Engineer: The target is bacterial cytochrome C554: MLKKVLITAIFFAGFSLSTFAQDFGYIGVDKCSMCHKSEKQGEQLKIWKASKHANAFKTLQSDKAKEIASKMGIADASKAKECLVCHASGYNVDAKLLDAKFSVEDGVQCETCHGPGSEYKSMKVMKSREESVKNGLKVWNNEEEIKKMCVTCHNEKSPTYKGFDFAKNYNEIKHNIPKN

The starting minibinder is: QEPLDEEFLDRMLDYLKALLRQNGLDWVDFPYDAPLEGETAQEWRERVSREARAFIAAAKAAA

Backbone model:
């Protein structure tokens, strides 16, 4: 009787371990850039840094953003979820899932489009598209799939929206897929 | 032998950013390649550190 009760308690504790599900965390543009910086890797850091996405959070601190926020009844655009949903990444994520090097102030960064990278960042996983996708990497097979992702933010919900020229804007921020 | 793993890469990131910042430079502007095929962690650290010192010296000479 006592040994059977102890076995049952051990199984109950085992179920508690099964709730230890792996969540994907955000690592930040700097950690992605340790390997995605050189020309042979596609120069993702350089292209991103030159884009408006790198400054998307800082744009919320501009005088123009303050005027827009005032008209919308928002006290501080840089702290408002209505703005951060498109101007940043990781703003509404549990701190446990944010790497120490991750910063919301980096704006729209790699993981905004590709998904949180804690499980696909390793060199072994990143060399396999299949394993990377299994570990949370978002990839696209054609430009229509990419456009569908872009318009989730580039739409009329933006107070400054004046239309979205996908072909032009995608050409300014696209980068090559790294080769072996 | 120090393994070329994620913890090593994290330390290298911190090191390079601090080194360039201490010299008034932005790590984003420092061009270097990821570890080469067959390059050990020690070899990569030595190469990138040498390249960083050269980059800093060139930037100071241009000022």
């Amino acid at each position: 009787m006592l040994k059977k009760v102890l076995i049952t308690a051990i199984f109950f504790a085992g179920f508690s371990l099964s709730t230890f599900a792996q969540d994907f965390g955000y690592i930040g543009v700097d950690k992605c850039s340790m390997c995605h910086k050189s020309e042979k890797q596609g120069e993702q850091l350089k292209i991103w840094k030159a884009s408006k996405h790198a400054n998307a959070f800082k744009t919320l601190q501009s005088d123009k953003a303050k005027e827009i926020a005032s008209k919308m009844g928002i006290a501080d655009a840089s702290k408002a979820k209505e703005c951060l949903v498109c101007h940043a990444s990781g703003y509404n994520v549990d701190a446990k899932l944010l790497d120490a090097k991750f910063s919301v102030e980096d704006g729209v960064q790699c993981e905004t489009c590709h998904g949180p990278g804690s499980e696909y960042k390793s060199m072994k996983v990143m060399k396999s598209r299949e394993e990377s996708v299994k570990n949370g990497l978002k990839v696209w097979n054609n430009e229509e799939e990419i456009k569908k992702m872009c318009v989730t933010c580039h739409n009329e919900k933006s107070p400054t929206y004046k239309g979205f020229d996908f072909a032009k804007n995608y050409n300014e921020i696209k980068h090559n897929i790294p080769k072996n | 032998q120090e393994p070329l793993d994620e913890e090593f890469l994290d330390r290298m990131l911190d090191y390079l950013k601090a080194l360039l910042r201490q010299n008034g430079l932005d790590w984003v502007d420092f061009p270097y390649d990821a570890p080469l095929e067959g390059e050990t962690a020690q070899e990569w650290r030595e190469r990138v550190s040498r390249e960083a010192r050269a980059f800093i010296a060139a930037a100071k000479a241009a000022a």

Analyst: Every structure and binding outcome here is a prediction from a modelled interface, not a measurement.

Engineer: The first variant puts Glu6Lys, Asp10Glu and Leu13Arg into the binder's first helix. The starting design has no reliable placement on the target, so its contacts are unknown. How is the thermodynamic favourability of binding affected?

Analyst: It is predicted to go down. The variant has no reliable placement either, so contacts can't explain why. The starting design remains the running best.

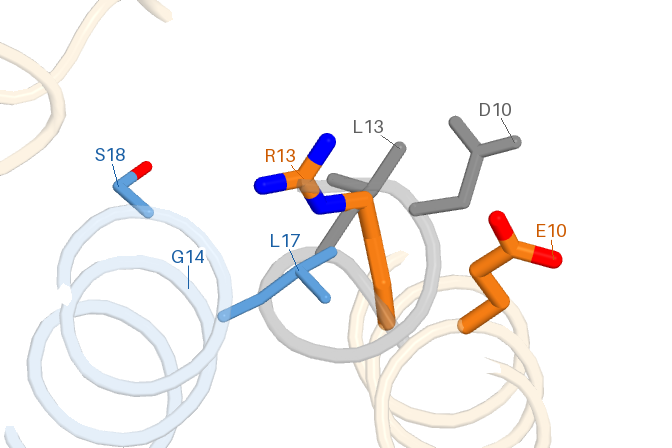
Leu13Arg and Asp10Glu, with the old binder laid onto the new pose, old side chains in gray, new ones in orange, and target Gly14, Leu17 and Ser18 in blue. Only one of the repeated predictions is pictured each time, with dashes for its possible hydrogen bonds; the discussion ignores those that don't recur across predictions.

Engineer: Is binding impaired by Phe30Leu, in the binder's loop?

Analyst: No, it's predicted to be roughly preserved. How the binder sits is still uncertain, and the substitution isn't kept.

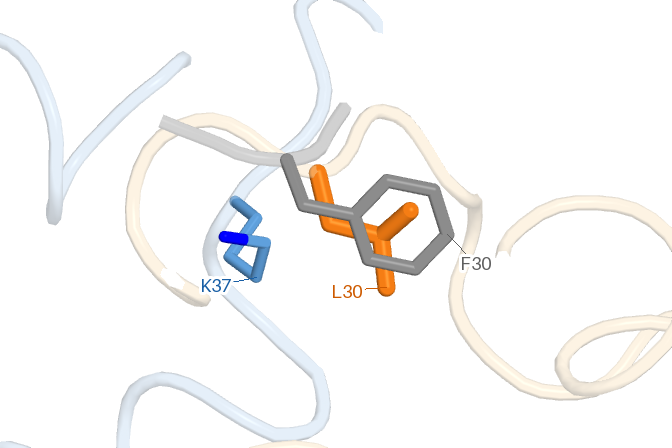
Phe30Leu, shown with target Lys37.

Engineer: Are Ala34Leu and Leu36Val, further along that loop, harmful or helpful?

Analyst: Neither, apparently, in the prediction. The binder does settle into position, with Leu34 against target Cys35 and Gln41 and Val36 making no lasting contact, but neither substitution is carried forward.

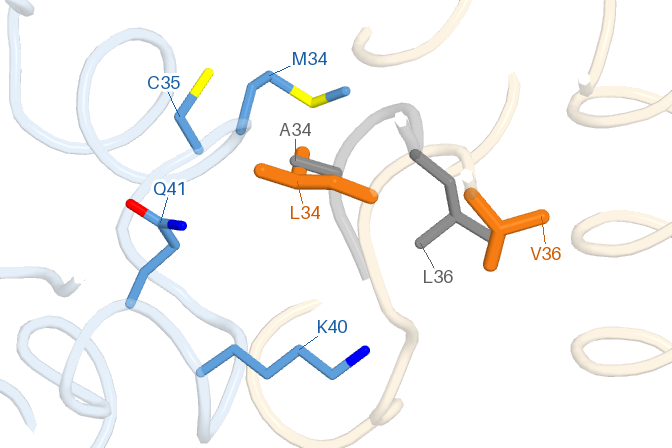
Ala34Leu and Leu36Val, with target Met34, Cys35, Lys40 and Gln41.

Engineer: What's your best estimate of whether Glu6Asp, Leu9Val and Met12Tyr, together in the first helix, strengthen, weaken or preserve binding?

Analyst: They weaken it, by this estimate. Neither this variant nor the starting design docks convincingly, so the cause is unclear. The starting design stays.

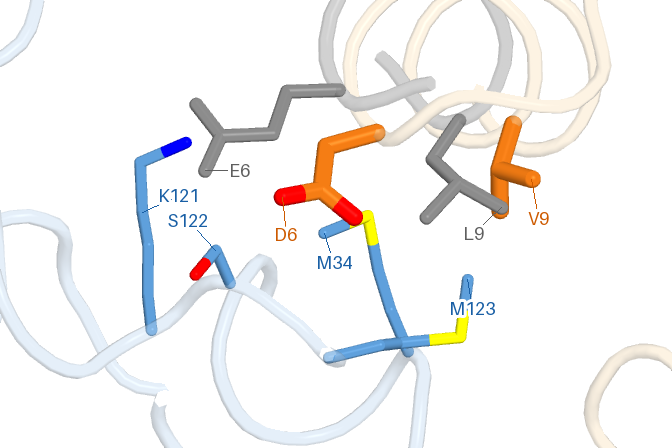
Glu6Asp and Leu9Val, with target Met34, Lys121, Ser122 and Met123.

Engineer: Is Glu6Trp, alone in that helix, likely to strengthen binding?

Analyst: Yes, the prediction says so, and this becomes the running best. Trp6 lies against target Lys31, Met34 and Lys121 and hydrogen-bonds to the Lys121 backbone. Its broad ring probably suits methionine and the hydrocarbon stems of the lysines, while its ring NH can donate a hydrogen bond. A lysine-rich patch needn't call for an acid.

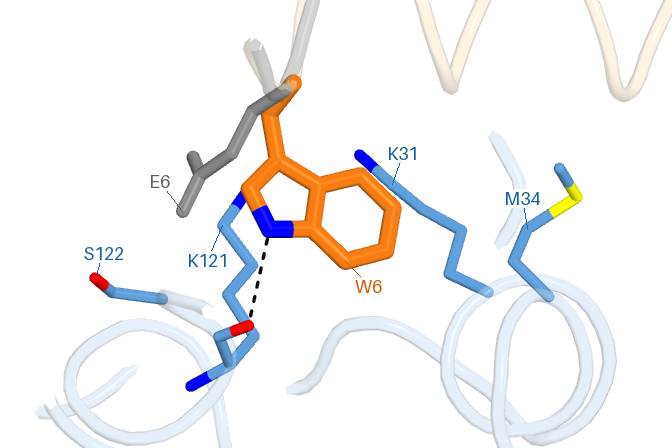
Glu6Trp, with target Lys31, Met34, Lys121 and Ser122.

Engineer: In that design, Lys17 in the first helix forms a salt bridge with target Asp30, and loop Asp33 hydrogen-bonds to target Ser38. How do Lys17Pro and Asp33Gln affect the favourability of binding?

Analyst: It goes down in the prediction, so both are dropped. Pro17 loses the salt bridge, and Gln33 only grazes Ser38. Binder Trp27 also shifts, leaving target Asp30 for Met34 and a hydrogen bond to Ser33. The lost polar pairings may be responsible, and proline may strain the helix, but their effects can't be separated.

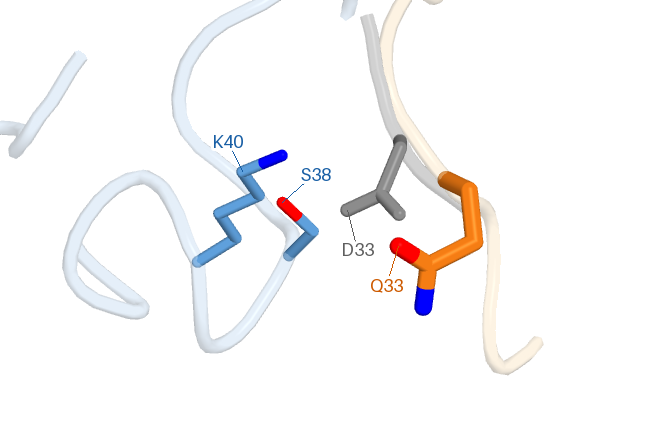
Asp33Gln, with target Ser38 and Lys40.

Engineer: Take the same two residues, plus loop Leu36, which just brushes target Lys40. Is binding impaired by Lys17Asn, Asp33Trp and Leu36Met?

Analyst: Yes, predicted binding is severely impaired, and the running best stands. The binder no longer finds a dependable position. Removing the partners of target Asp30 and Ser38 is again a plausible cause, though no substitution is isolated.

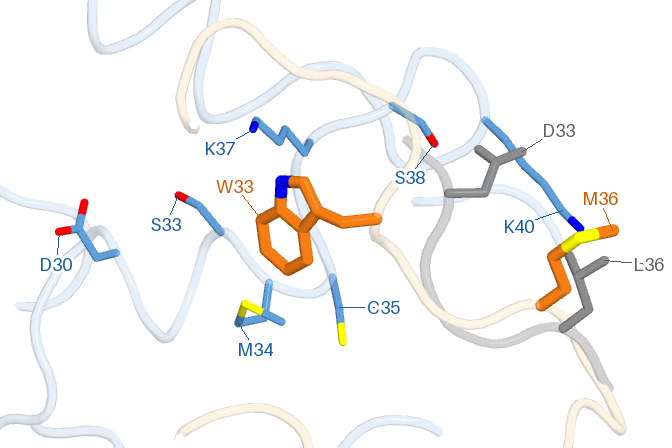
Asp33Trp and Leu36Met, with the variant laid onto the earlier design's pose and target residues including Lys37, Ser38 and Lys40.

Engineer: The binder's loop Ala34 rests against target Cys35. Is Ala34Pro harmful or helpful?

Analyst: Helpful, apparently: predicted binding improves, and Pro34 joins Trp6 in the running best. It keeps Cys35 and reaches target Gln41. Leucine touched both in an earlier variant without a gain, so the benefit may come from proline stiffening the loop.

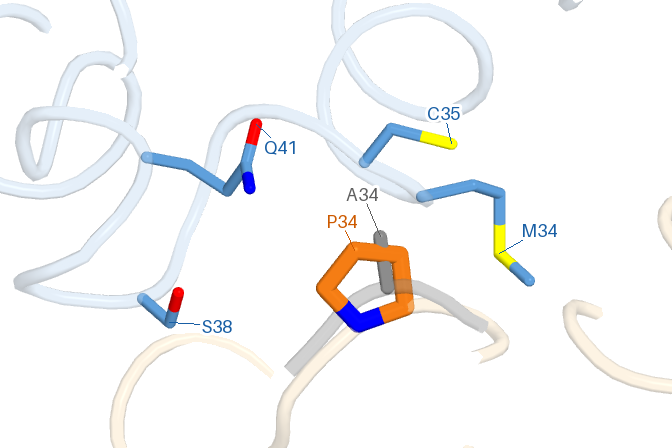
Ala34Pro, with target Met34, Cys35, Ser38 and Gln41.

Engineer: Trp6 sits on target Lys31, Met34 and Lys121, loop Val28 on target Leu45, and Trp44, in the second helix, on target Met34. Would you estimate that Trp6Asp, Val28Pro and Trp44Phe strengthen, weaken or preserve binding?

Analyst: They weaken it greatly, by this estimate, and aren't kept. The binder's placement becomes uncertain. Trading the Trp6 ring for a small acid is the natural suspect, given its earlier benefit, but the other substitutions may contribute.

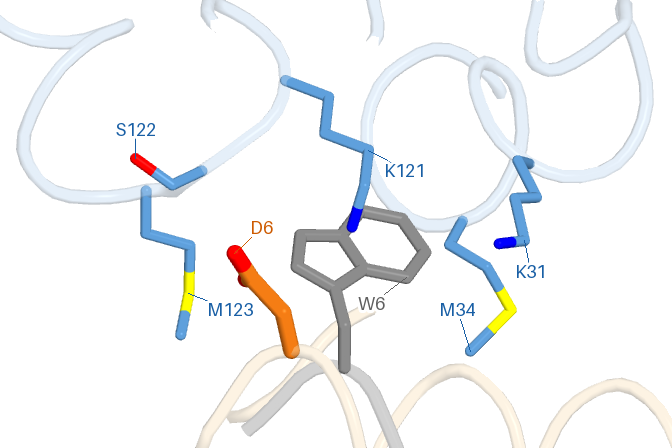
Trp6Asp, with target Lys31, Met34, Lys121, Ser122 and Met123.

Engineer: Leu13, in the first helix, touches target Asp30, Lys31, Met34 and Lys101. In the loop, Tyr32 meets target Lys37, and Pro34 meets Cys35 and Gln41. Are Leu13Ala, Tyr32Lys and Pro34Phe likely to strengthen binding?

Analyst: No, they're predicted to weaken it sharply, so the running best is unchanged. No trustworthy arrangement emerges. Alanine could leave a cavity, Lys32 could repel target Lys37, and phenylalanine could crowd or loosen the loop.

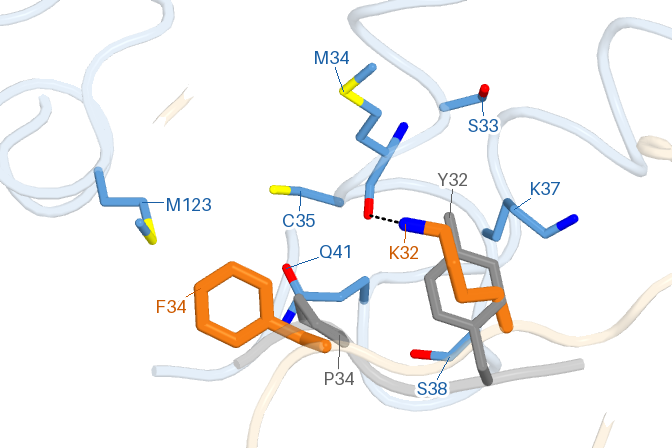
Tyr32Lys and Pro34Phe, with target residues including Cys35, Lys37 and Gln41.

Engineer: Loop Phe30 hydrogen-bonds through its backbone to target Lys37. How is the favourability of binding affected by Phe30Trp?

Analyst: It's computed to go down, so Phe30 stays. The backbone bond survives, but binder neighbours rearrange. Trp27 leaves target Asp30 and Leu45 for Met34 and a hydrogen bond to Ser33, while Tyr32 gains a hydrogen bond to the target's Met34 backbone. The larger ring may disturb the loop by more than those new bonds repay.

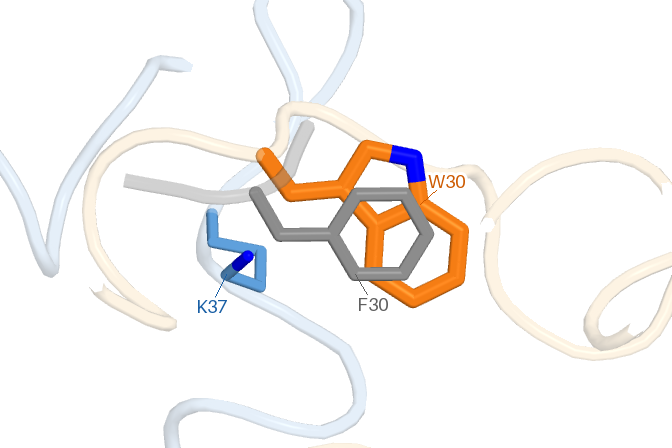
Phe30Trp, shown with target Lys37.

Engineer: Leu9, in the first helix, leans on target Met34. Is binding impaired by Leu9Met?

Analyst: Yes, heavily, in the prediction, and Leu9 is retained. The variant can't be placed with confidence. That contact alone hardly explains so large a loss; perhaps flexible methionine supports the surrounding binder residues less well than branched leucine.

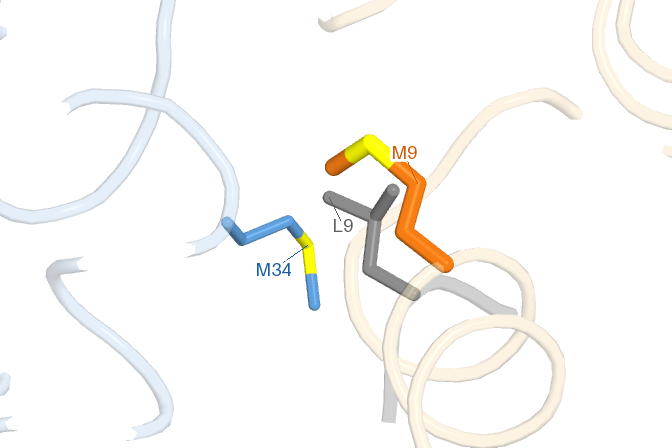
Leu9Met, shown with target Met34.

Engineer: Phe30 and Tyr32 both engage target Lys37, and Trp44 touches target Met34. Is combining Phe30Leu, Tyr32Phe and Trp44Phe harmful or helpful?

Analyst: Helpful, according to the prediction, and all three enter the running best. Leu30 keeps the backbone bond, Phe44 keeps Met34, and Phe32 touches Met34 as well as Lys37. Binder Val28 gains a backbone hydrogen bond to Lys37, while Leu9 loses contact with Met34. Smaller, less polar side chains may let the loop fit more closely. None earns the credit alone, and Phe30Leu was neutral in the starting design.

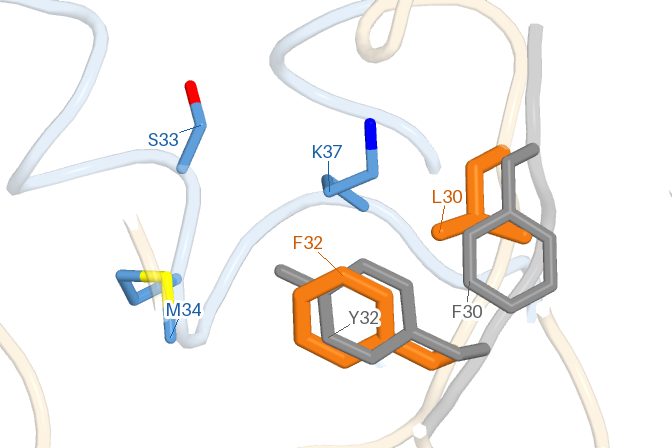
Tyr32Phe and Phe30Leu, with target Ser33, Met34 and Lys37.

Engineer: Trp6 still covers target Lys31, Met34 and Lys121 and bonds to the Lys121 backbone. What's your best estimate for Trp6Gln: stronger, weaker or preserved binding?

Analyst: Much weaker, by this estimate, so Trp6 stays. Gln6 touches only Lys121, without the hydrogen bond. Binder Asp10 gives up its salt bridge with target Lys101 and meets Lys31 instead, and Leu13 loses Lys101 too. The ring therefore seems both to cover its own patch and to hold the helix in position.

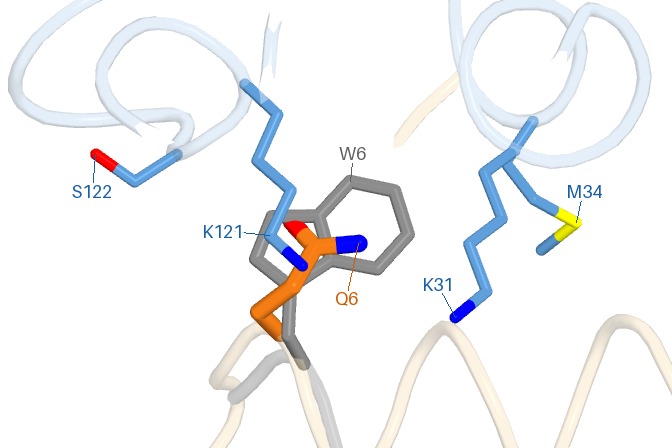
Trp6Gln, with target Lys31, Met34, Lys121 and Ser122.

Engineer: Neither Leu25 in the loop nor Ala59 in the second helix touches the target consistently. Are Leu25Val and Ala59Lys likely to strengthen binding?

Analyst: Yes, stronger binding is predicted, and both are kept. Neither new residue makes lasting contact. Binder Trp27 exchanges its packing against target Asp30 and Ser33 for a hydrogen bond to Ser33, and Val28 loses its backbone bond to target Lys37. These contacts don't clearly explain the gain, which may be indirect.

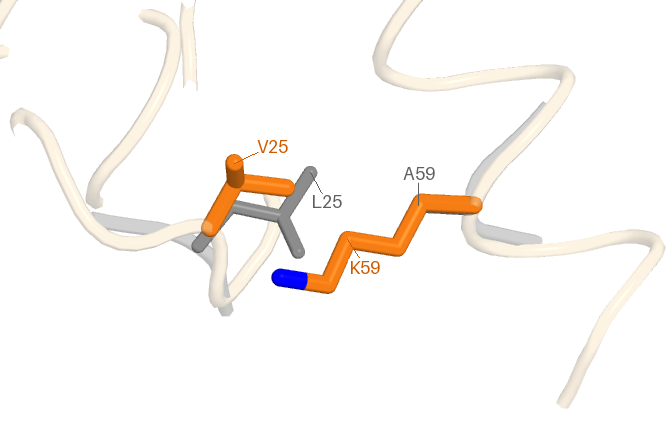
Leu25Val and Ala59Lys, with no target residue close enough to be drawn.

Engineer: Which design is best overall?

Analyst: That last variant, which is predicted to bind far better than the start and has a confidently modelled interface. It carries Glu6Trp, Leu25Val, Phe30Leu, Tyr32Phe, Ala34Pro, Trp44Phe and Ala59Lys: QEPLDWEFLDRMLDYLKALLRQNGVDWVDLPFDPPLEGETAQEFRERVSREARAFIAAKKAAA

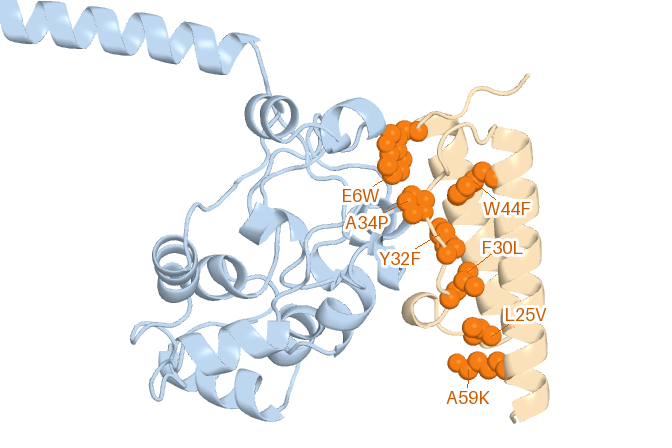
The whole final complex, with the target in pale blue, the binder in pale orange and side chains that differ from the start as orange spheres.

Engineer: What does this target want from a binder?

Analyst: The predictions favor a hydrophobic cluster around target Met34, supplied by binder Trp6, Leu13, Trp27, Phe32 and Phe44. Tryptophan at position 6 has the clearest support. Complementary charges border the cluster: binder Asp10 and Asp14 pair with target Lys101, and binder Lys17 with target Asp30.

In the loop, they favor backbone hydrogen bonds from positions 27 and 30 to target Lys37, Asp33 bonded to target Ser38, and proline at 34 against target Cys35 and Gln41. Compact nonpolar residues extend the interface, with Val28 on target Leu45, Lys46 and Lys49, and Pro35 on target Met123.

They disfavor smaller polar residues at binder position 6, methionine at 9 and tryptophan at 30. Shrinking Leu13, putting lysine at 32, or replacing Lys17 and Asp33 also looks risky, though that evidence comes only from combined substitutions.